The target is a DUF721 domain-containing protein from Bacteroidota, and the binder is a nanobody.

Target sequence: MRKEHIQPIGDILKEYLKVFRLQSKIDETTLITSWKQVLGPSINSYTRDLSIRNKILYVSLTSSALRNELMLMRTRLIKELNDVVGTDVIEDIKFR

Starting nanobody sequence: QVQLQESGGGLVQAGGSLRLSCAASGRISSDDSMGWFRQAPGKEREFVAAIDWSTGDTNYADSVKGRFTISRDNAKNTVYLQMNSLKPEDTAVYYCAASELGSYSVLHGYWGQGTQVTVSS

Structure prediction before any mutation:
């Protein structure tokens, strides 16, 4: 009986996975677009590129001095970016 | 203002251990982060490890994960770097750093004078 109850449970699981994937993409986009809000326009002007892959935010900066400053505050920055989104979107930041 | 003084550097054989200390004189805010950078001759200064002063949260460069441990003693205004399994590639001047964080628009932090670590094969 439990093994033959595939349709309702399988359909529910597929729907949860679909919603989760869509929400994850929305959350990633929200985090990236909030960069200027969190870091401010000055730091944003040194930011060449932002992308998220496997819960890691990749940041490309045009200033090595700024990169060193942000690396020192990496743990704080992860928390503040996730807090703006309201969920743990990223676990790490890597500076290129 | 905050002044940083490193100590504990020296000569050590590969596979050995050293513990660096960085004493801060002055007030360290709960919003500050402290950490270590290093610079080998002819190379750019690179990040090693950081600790959030209020939470104790840590992060490390990939090259030192599992070998180095950063810690703090709030009562002594001191940050430590325990360096284990040292390699010749770890040879560098190690700098203590602190960020005077109020807003990310401040690009200025405090740096110590550095302490030499030399790892011989």
């Amino acid at each position: 009986m439990r093994k033959e109850h595939i349709q309702p449970i399988g359909d529910i699981l597929k729907e949860y996975l679909k919603v989760f994937r869509l929400q994850s993409k929305i959350d990633e986009t929200t985090l990236i677009t909030s960069w200027k809000q969190v870091l401010g326009p000055s730091i944003n002007s040194y930011t060449r590129d932002l992308s998220i892959r496997n819960k890691i935010l990749y940041v490309s900066l045009t200033s090595s001095a700024l990169r060193n400053e942000l690396m020192l505050m990496r743990t704080r920055l992860i928390k503040e970016l996730n807090d703006v989104v309201g969920t743990d979107v990223i676990e790490d930041i890597k500076f290129r | 203002q905050v002044q940083l003084q490193e100590s504990g550097g020296g000569l050590v054989q590969a596979g050995g251990s050293l513990r660096l200390s960085c004493a801060a004189s002055g007030r360290i805010s709960s919003d500050d982060s402290m950490g270590w950078f290093r610079q080998a001759p002819g190379k750019e200064r690179e990040f090693v490890a950081a600790i959030d002063w209020s939470t104790g949260d840590t992060n490390y460069a990939d090259s030192v994960k599992g070998r180095f441990t950063i810690s703090r003693d709030n009562a002594k205004n001191t940050v430590y770097l325990q360096m284990n399994s040292l390699k010749p590639e770890d040879t560098a001047v190690y700098y203590c750093a602190a960020s005077e964080l109020g807003s990310y628009s401040v690009l200025h932090g405090y740096w110590g004078q550095g302490t030499q670590v030399t790892v011989s094969s």

Every structure and binding effect described here was computed, not measured, so whether any of these designs really binds is unknown. Residue numbers simply count along each chain and follow no antibody numbering scheme.

### G109R

What happens when G109, near the end of the binder's CDR3, becomes arginine?

Prediction: the variant comes out behind the starting design, which stays the running best.

In the starting design, the backbone of G109 hydrogen-bonds to the target's E69. An arginine could in principle pair with that acidic residue, but the model finds no dependable placement for this variant. Its new contacts can't be read, and the old ones don't explain the loss.

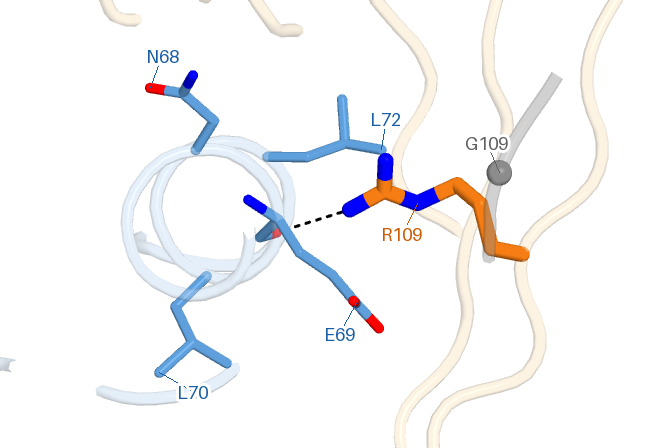
G109R in close-up, with the old side chain in gray, the new one in orange and the target's N68, E69, L70 and L72 in blue. Here and below, any dashes link polar atoms that lie close in one sampled model; the text counts only contacts that most of the models share.

### D57N and S105Y

Two changes come together: D57N in CDR2 and S105Y in CDR3. Does the pair help?

Prediction: the variant ranks lower, and the starting design is kept.

Before the changes, D57 rests against the target's T75, while S105 only grazes I43. D57N removes a negative charge, and S105Y puts a large aromatic ring where a small polar side chain was. The variant has no trustworthy modelled pose, so the loss can't be assigned to either change.

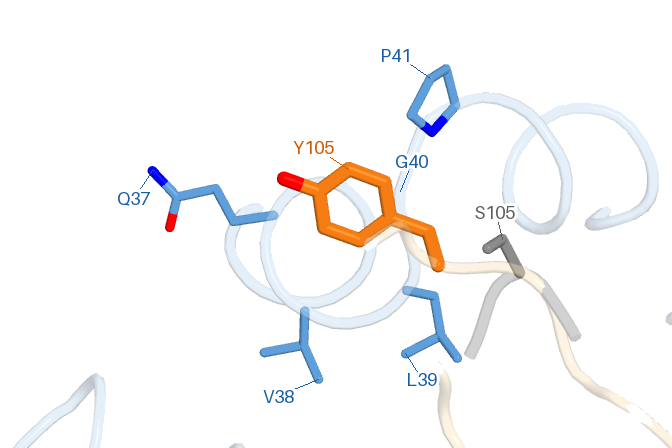
S105Y in close-up, with the target's Q37, V38, L39, G40 and P41.

### M34V and S99M

Now M34 in CDR1 becomes valine and S99 in CDR3 becomes methionine. How does the pair fare?

Prediction: the variant comes out ahead and becomes the running best.

S99 starts with a hydrogen bond to the target's E69. M99 gives that up and packs against E69 and L72 instead, while position 34 touches L72 only lightly before and after. The whole binder also shifts: E44 and D62 lose their salt bridges to R67 and K94, and F37 gains packing on E69. A plausible reason for the gain is the greasy contact between M99 and L72, but the two changes were not separated.

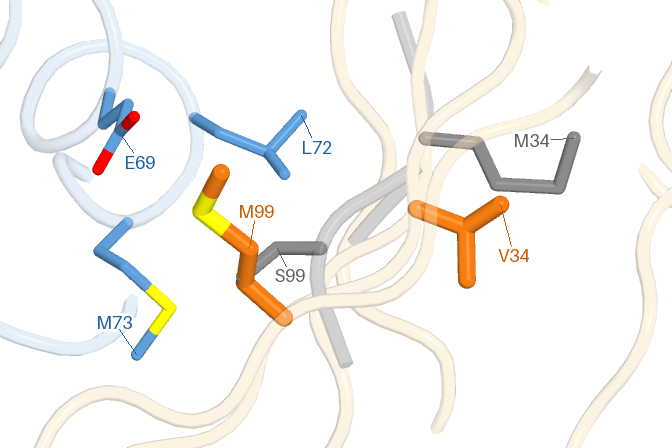
S99M and M34V in close-up, with the target's E69, L72 and M73.

### S33L

S33 sits in CDR1. Would a larger, greasy leucine serve better there?

Prediction: the variant ranks far lower, so S33 stays.

In the running best, the S33 side chain hydrogen-bonds to the backbone of the target's L72 and packs on L72 and M73. Leucine can't make that hydrogen bond and is bulkier, which probably counts against it. No reliable pose emerges to show where it would go.

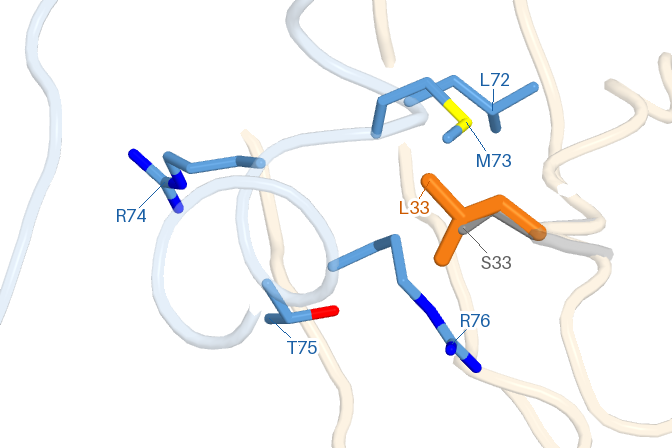
S33L laid onto the earlier design's pose, with the target's L72, M73, R74, T75 and R76.

### L101I

L101 in CDR3 becomes isoleucine, a side chain of the same size and greasiness but a different shape. Does so small a change matter?

Prediction: it does, and the variant comes out far behind. The running best is unchanged.

L101 makes only light contact with the target's V38 and M73, and the isoleucine version has no well-defined pose. Such slight contacts don't explain so large a drop.

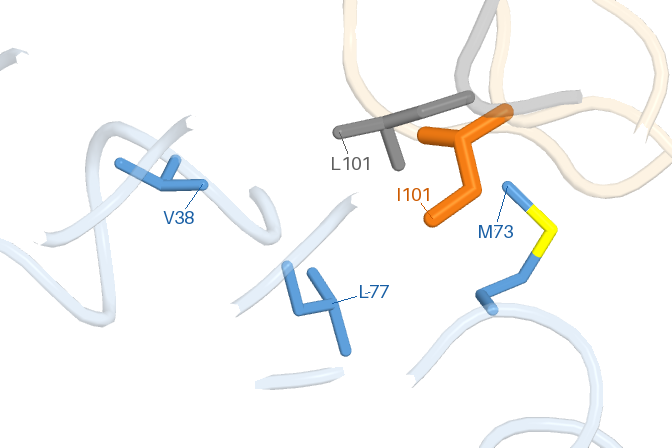
L101I in close-up, with the target's V38, M73 and L77.

### A98L

A98, also in CDR3, lies lightly against the target's L72. Can a leucine fill out that contact?

Prediction: the variant ranks far lower, and A98 is retained.

Leucine is much larger than alanine, and the likeliest reading is that there is little room for it here. The model doesn't settle on a pose, so this remains an inference.

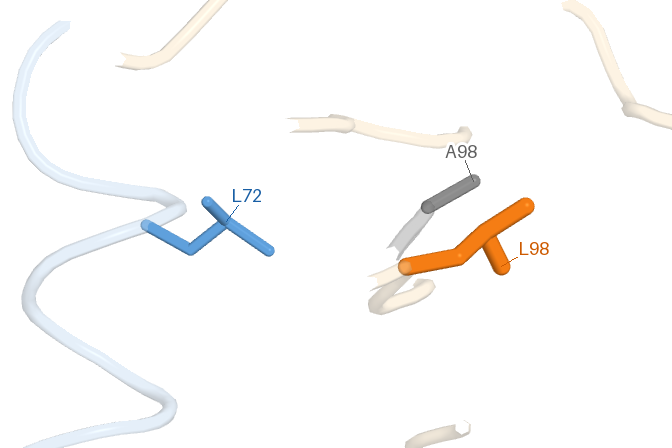
A98L in close-up, with the target's L72.

### V34Y

V34 arrived with the current running best. What if this CDR1 residue becomes tyrosine?

Prediction: the variant comes out behind, so valine stays.

The tyrosine touches the target's L72 as lightly as valine did, so its extra size buys no new contact. Meanwhile two hydrogen bonds to R76 disappear, one from the backbone of S30 and one from S54. The bulkier ring may disturb the neighboring loops.

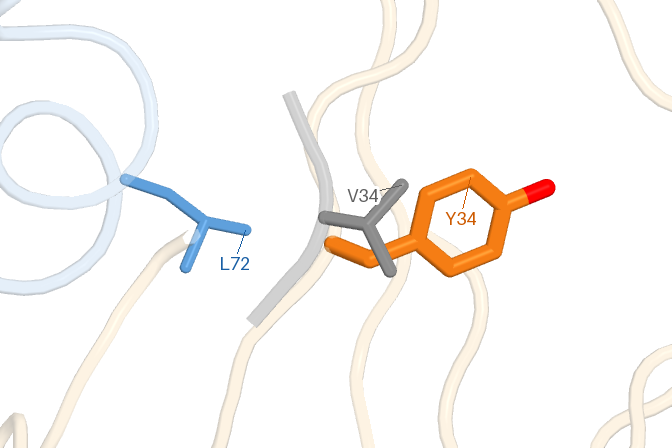
V34Y in close-up, with the target's L72.

### A98I

Back at A98, would isoleucine, branched closer to the backbone than leucine, fit against the target's L72?

Prediction: the variant ranks far lower, and the running best keeps its alanine.

As with leucine, the modelled complex loses its definite pose. Both large greasy side chains fare badly, which suggests that size is the problem at this position.

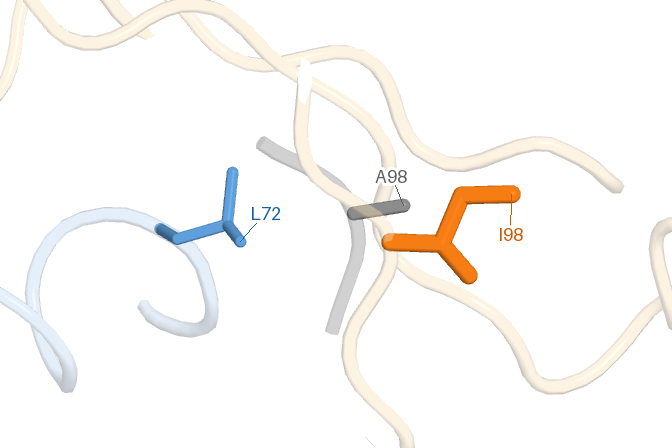
A98I in close-up, with the target's L72.

### S33H

Histidine can form hydrogen bonds, as serine does, but it is much larger. Can it replace S33?

Prediction: no, the variant comes out far behind and S33 remains.

S33 bonds to the backbone of the target's L72 while packing on L72 and M73. Histidine keeps the polarity but not the small size, and again no firm pose results. With leucine failing here too, a small side chain seems to suit this spot.

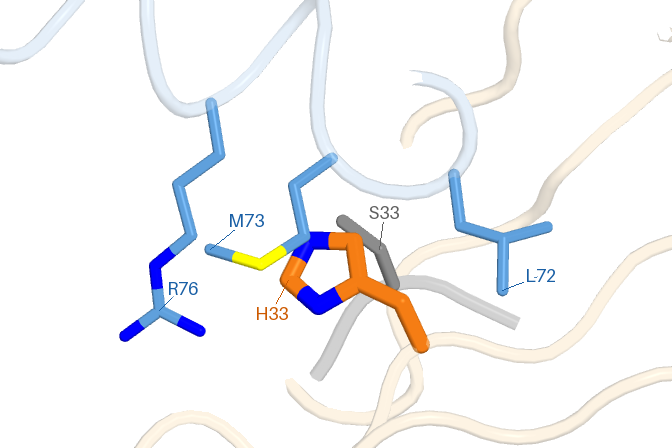
S33H in close-up, with the target's L72, M73 and R76.

### G109R on the current background

The arginine from the first variant returns, this time in a binder that carries V34 and M99 and sits in a shifted pose. Does the background change the answer?

Prediction: the variant ranks far higher and becomes the running best.

G109 no longer has a steady contact with the target, so there is less to lose. R109 packs on E69 and forms a salt bridge with it, pairing opposite charges. M99 also gains packing on M73, while S105 gives up its packing on L39. The new charge pair probably drives much of the gain.

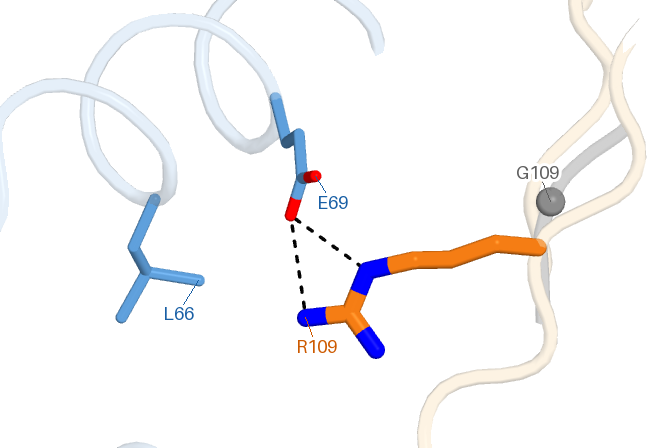
G109R in close-up on the newer background, with the target's L66 and E69.

### S54N and S105I

Two serines change at once: S54 in CDR2 to asparagine and S105 in CDR3 to isoleucine. Is the pair an improvement?

Prediction: the variant comes out behind, and both serines stay.

S54 had a hydrogen bond to the target's R76, and N54 merely brushes that residue. S105 had bonded through its side chain to the backbone of Q37 and V38, whereas I105 packs on L39 and G40. The lost polar contacts may outweigh the new greasy ones, though the pair doesn't show which change costs more.

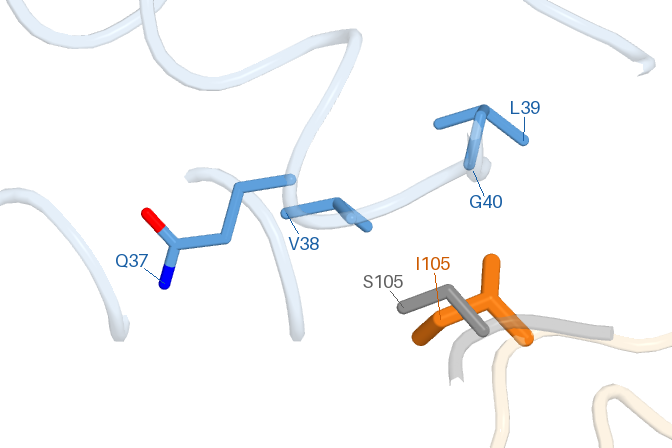
S105I in close-up, with the target's Q37, V38, L39 and G40.

### M99Y

M99 packs on the target's E69, L72 and M73. Could an aromatic tyrosine do the same job?

Prediction: the variant ranks far lower, so methionine is kept.

Tyrosine is bulkier and more rigid than methionine, and may not fit the same space. The model offers no dependable pose to confirm that.

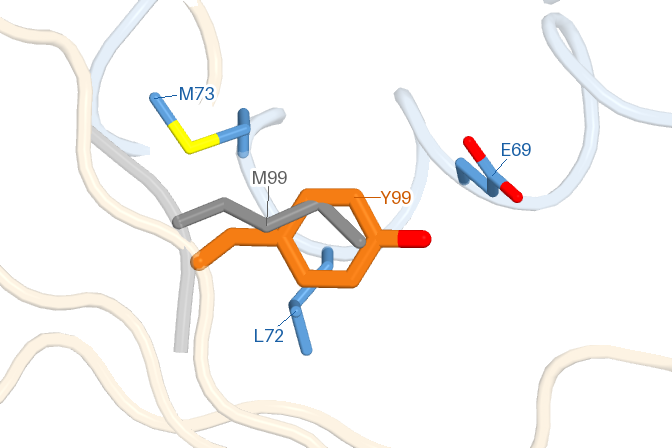
M99Y in close-up, with the target's E69, L72 and M73.

### M99R and S105F

Here M99 becomes arginine and S105 becomes phenylalanine, both in CDR3. What does the pair do?

Prediction: the variant comes out far behind, leaving the running best in place.

M99R puts a positive charge where a greasy side chain had packed on the target's L72 and M73. S105F removes the side chain that bonded to the backbone of Q37 and V38. Either loss could hurt, but with no settled pose the two can't be told apart.

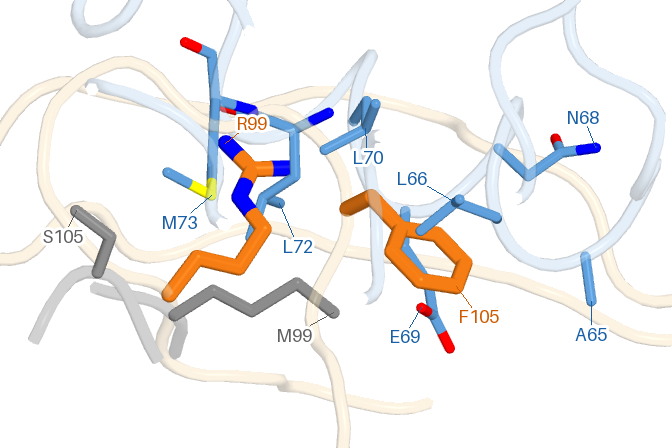
S105F and M99R laid onto the earlier design's pose, with target residues including L66, E69, L72 and M73.

### D52Q

D52 in CDR2 forms a salt bridge with the target's R76. Is an uncharged glutamine good enough?

Prediction: the variant ranks far lower, and D52 stays.

Glutamine is still polar but has no negative charge to pair with the arginine. Losing that charge pair is the likely cause, although the variant's own pose is unresolved.

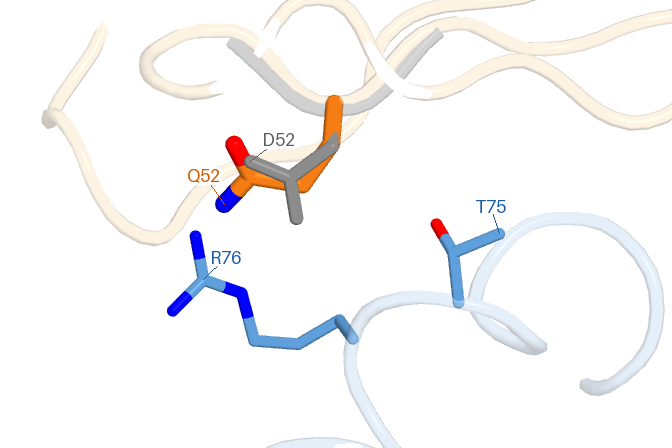
D52Q laid onto the earlier design's pose, with the target's T75 and R76.

### R109I

R109 both packs on the target's E69 and pairs with its charge. Would packing alone be enough, with isoleucine in its place?

Prediction: the variant comes out far behind, so the arginine is retained.

Isoleucine can't form a salt bridge, and it leaves the acidic E69 without its partner. That fits the drop, even though no clear pose is available.

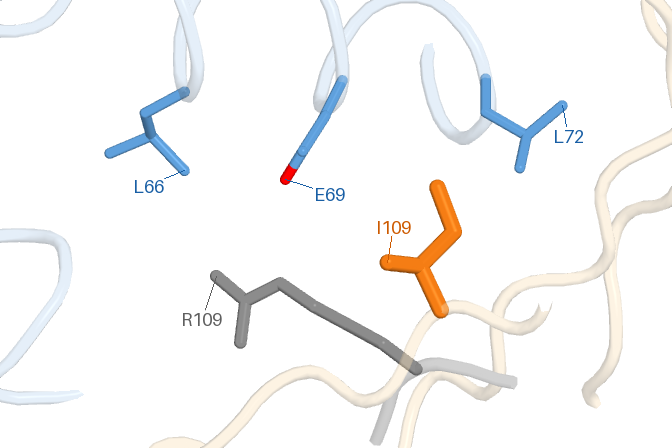
R109I in close-up, with the target's L66, E69 and L72.

### M99K

Lysine is long and flexible like methionine, but positively charged. Can it stand in for M99?

Prediction: the variant ranks far lower, and M99 holds its place.

Lysine might have been drawn to the target's E69, yet M99 also packs on L72 and M73, where a charge is poorly suited. This probably explains the loss, though the modelled placement is too uncertain to check.

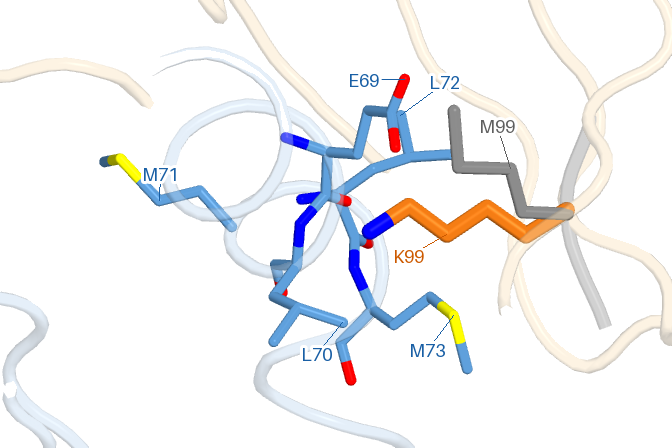
M99K laid onto the earlier design's pose, with the target's E69, L70, M71, L72 and M73.

### R109Y

Tyrosine can reach for E69 with a hydrogen bond instead of a charge. Does that replace R109?

Prediction: the variant comes out far behind, and the running best keeps R109.

Y109 does form a hydrogen bond to the target's E69, but the salt bridge is gone. L107 also loses its packing on M73, while L101 gains packing on E80. A neutral hydrogen bond seems a weak substitute for the charge pair.

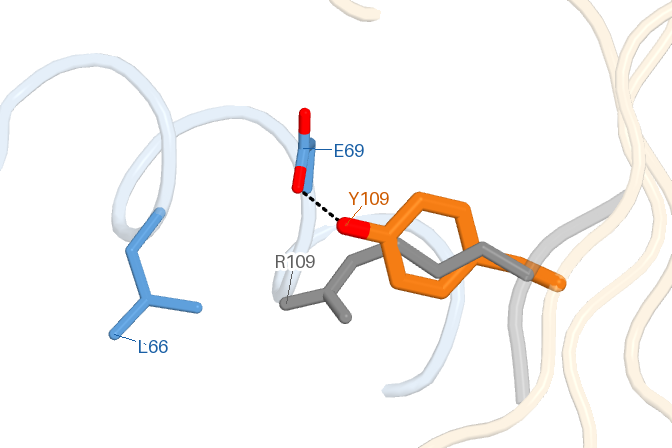
R109Y in close-up, with the target's L66 and E69.

### G35R and D57Q

G35 at the end of CDR1 becomes arginine, and D57 in CDR2 becomes glutamine. How does this pair rank?

Prediction: far lower, so neither change is carried forward.

G35 barely meets the target's L72, and D57 packs on T75. Swapping glycine for a long, charged arginine is the more drastic change and may be the more harmful, but the two were made together and the pose is unclear.

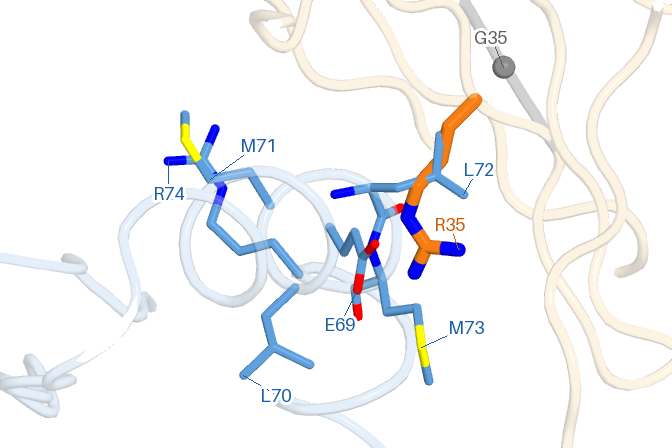
G35R laid onto the earlier design's pose, with target residues including E69, L72, M73 and R74.

### D32A

D32 in CDR1 has no steady contact with the target. Does trimming it to alanine change anything?

Prediction: the variant comes out ahead and becomes the running best.

A32 makes no steady contact either. The change removes a negative charge and some bulk, but the contacts don't explain why this helps.

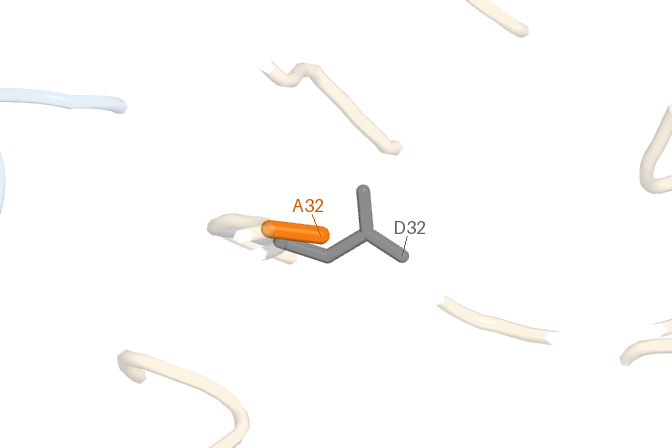
D32A in close-up, where no target residue is close enough to be drawn.

### The final design

The last running best is the overall best, and it ranks far higher than the starting design. It carries D32A, M34V, S99M and G109R.

Final nanobody sequence: QVQLQESGGGLVQAGGSLRLSCAASGRISSDASVGWFRQAPGKEREFVAAIDWSTGDTNYADSVKGRFTISRDNAKNTVYLQMNSLKPEDTAVYYCAAMELGSYSVLHRYWGQGTQVTVSS

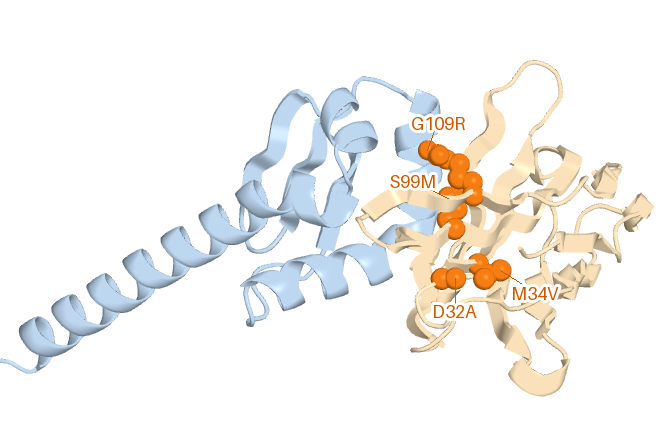
The whole final complex, with the target in pale blue, the binder in pale orange and the side chains that differ from the start as orange spheres.

### What this target wants from a binder

The predictions favor a binder that combines greasy packing with well-placed charges. The target's L72 and M73 form a greasy patch, and position 99 meets it best with methionine. Tyrosine and lysine each fall far behind there, as does arginine when paired with S105F.

Two charge pairs frame that patch. The predictions favor a negative D52 facing the target's R76, and a positive R109 facing E69. Neutral replacements at either position rank far lower, even when tyrosine keeps a hydrogen bond to E69. Background matters too: G109R falls behind in the starting design and helps only after M34V and S99M are in place.

Close to L72, small side chains are favored. S33 and A98 tolerate none of the larger residues tried, and V34 is preferred to tyrosine. L101 is best left alone, since even isoleucine ranks far lower, for reasons the contacts don't reveal.

The evidence is softer at S54, S105, D57 and G35, which changed only in pairs. Keeping them is the cautious choice, especially S105, whose side chain bonds to the backbone of Q37 and V38. The gain from D32A is a reminder that a residue without steady target contact can still affect the predicted result.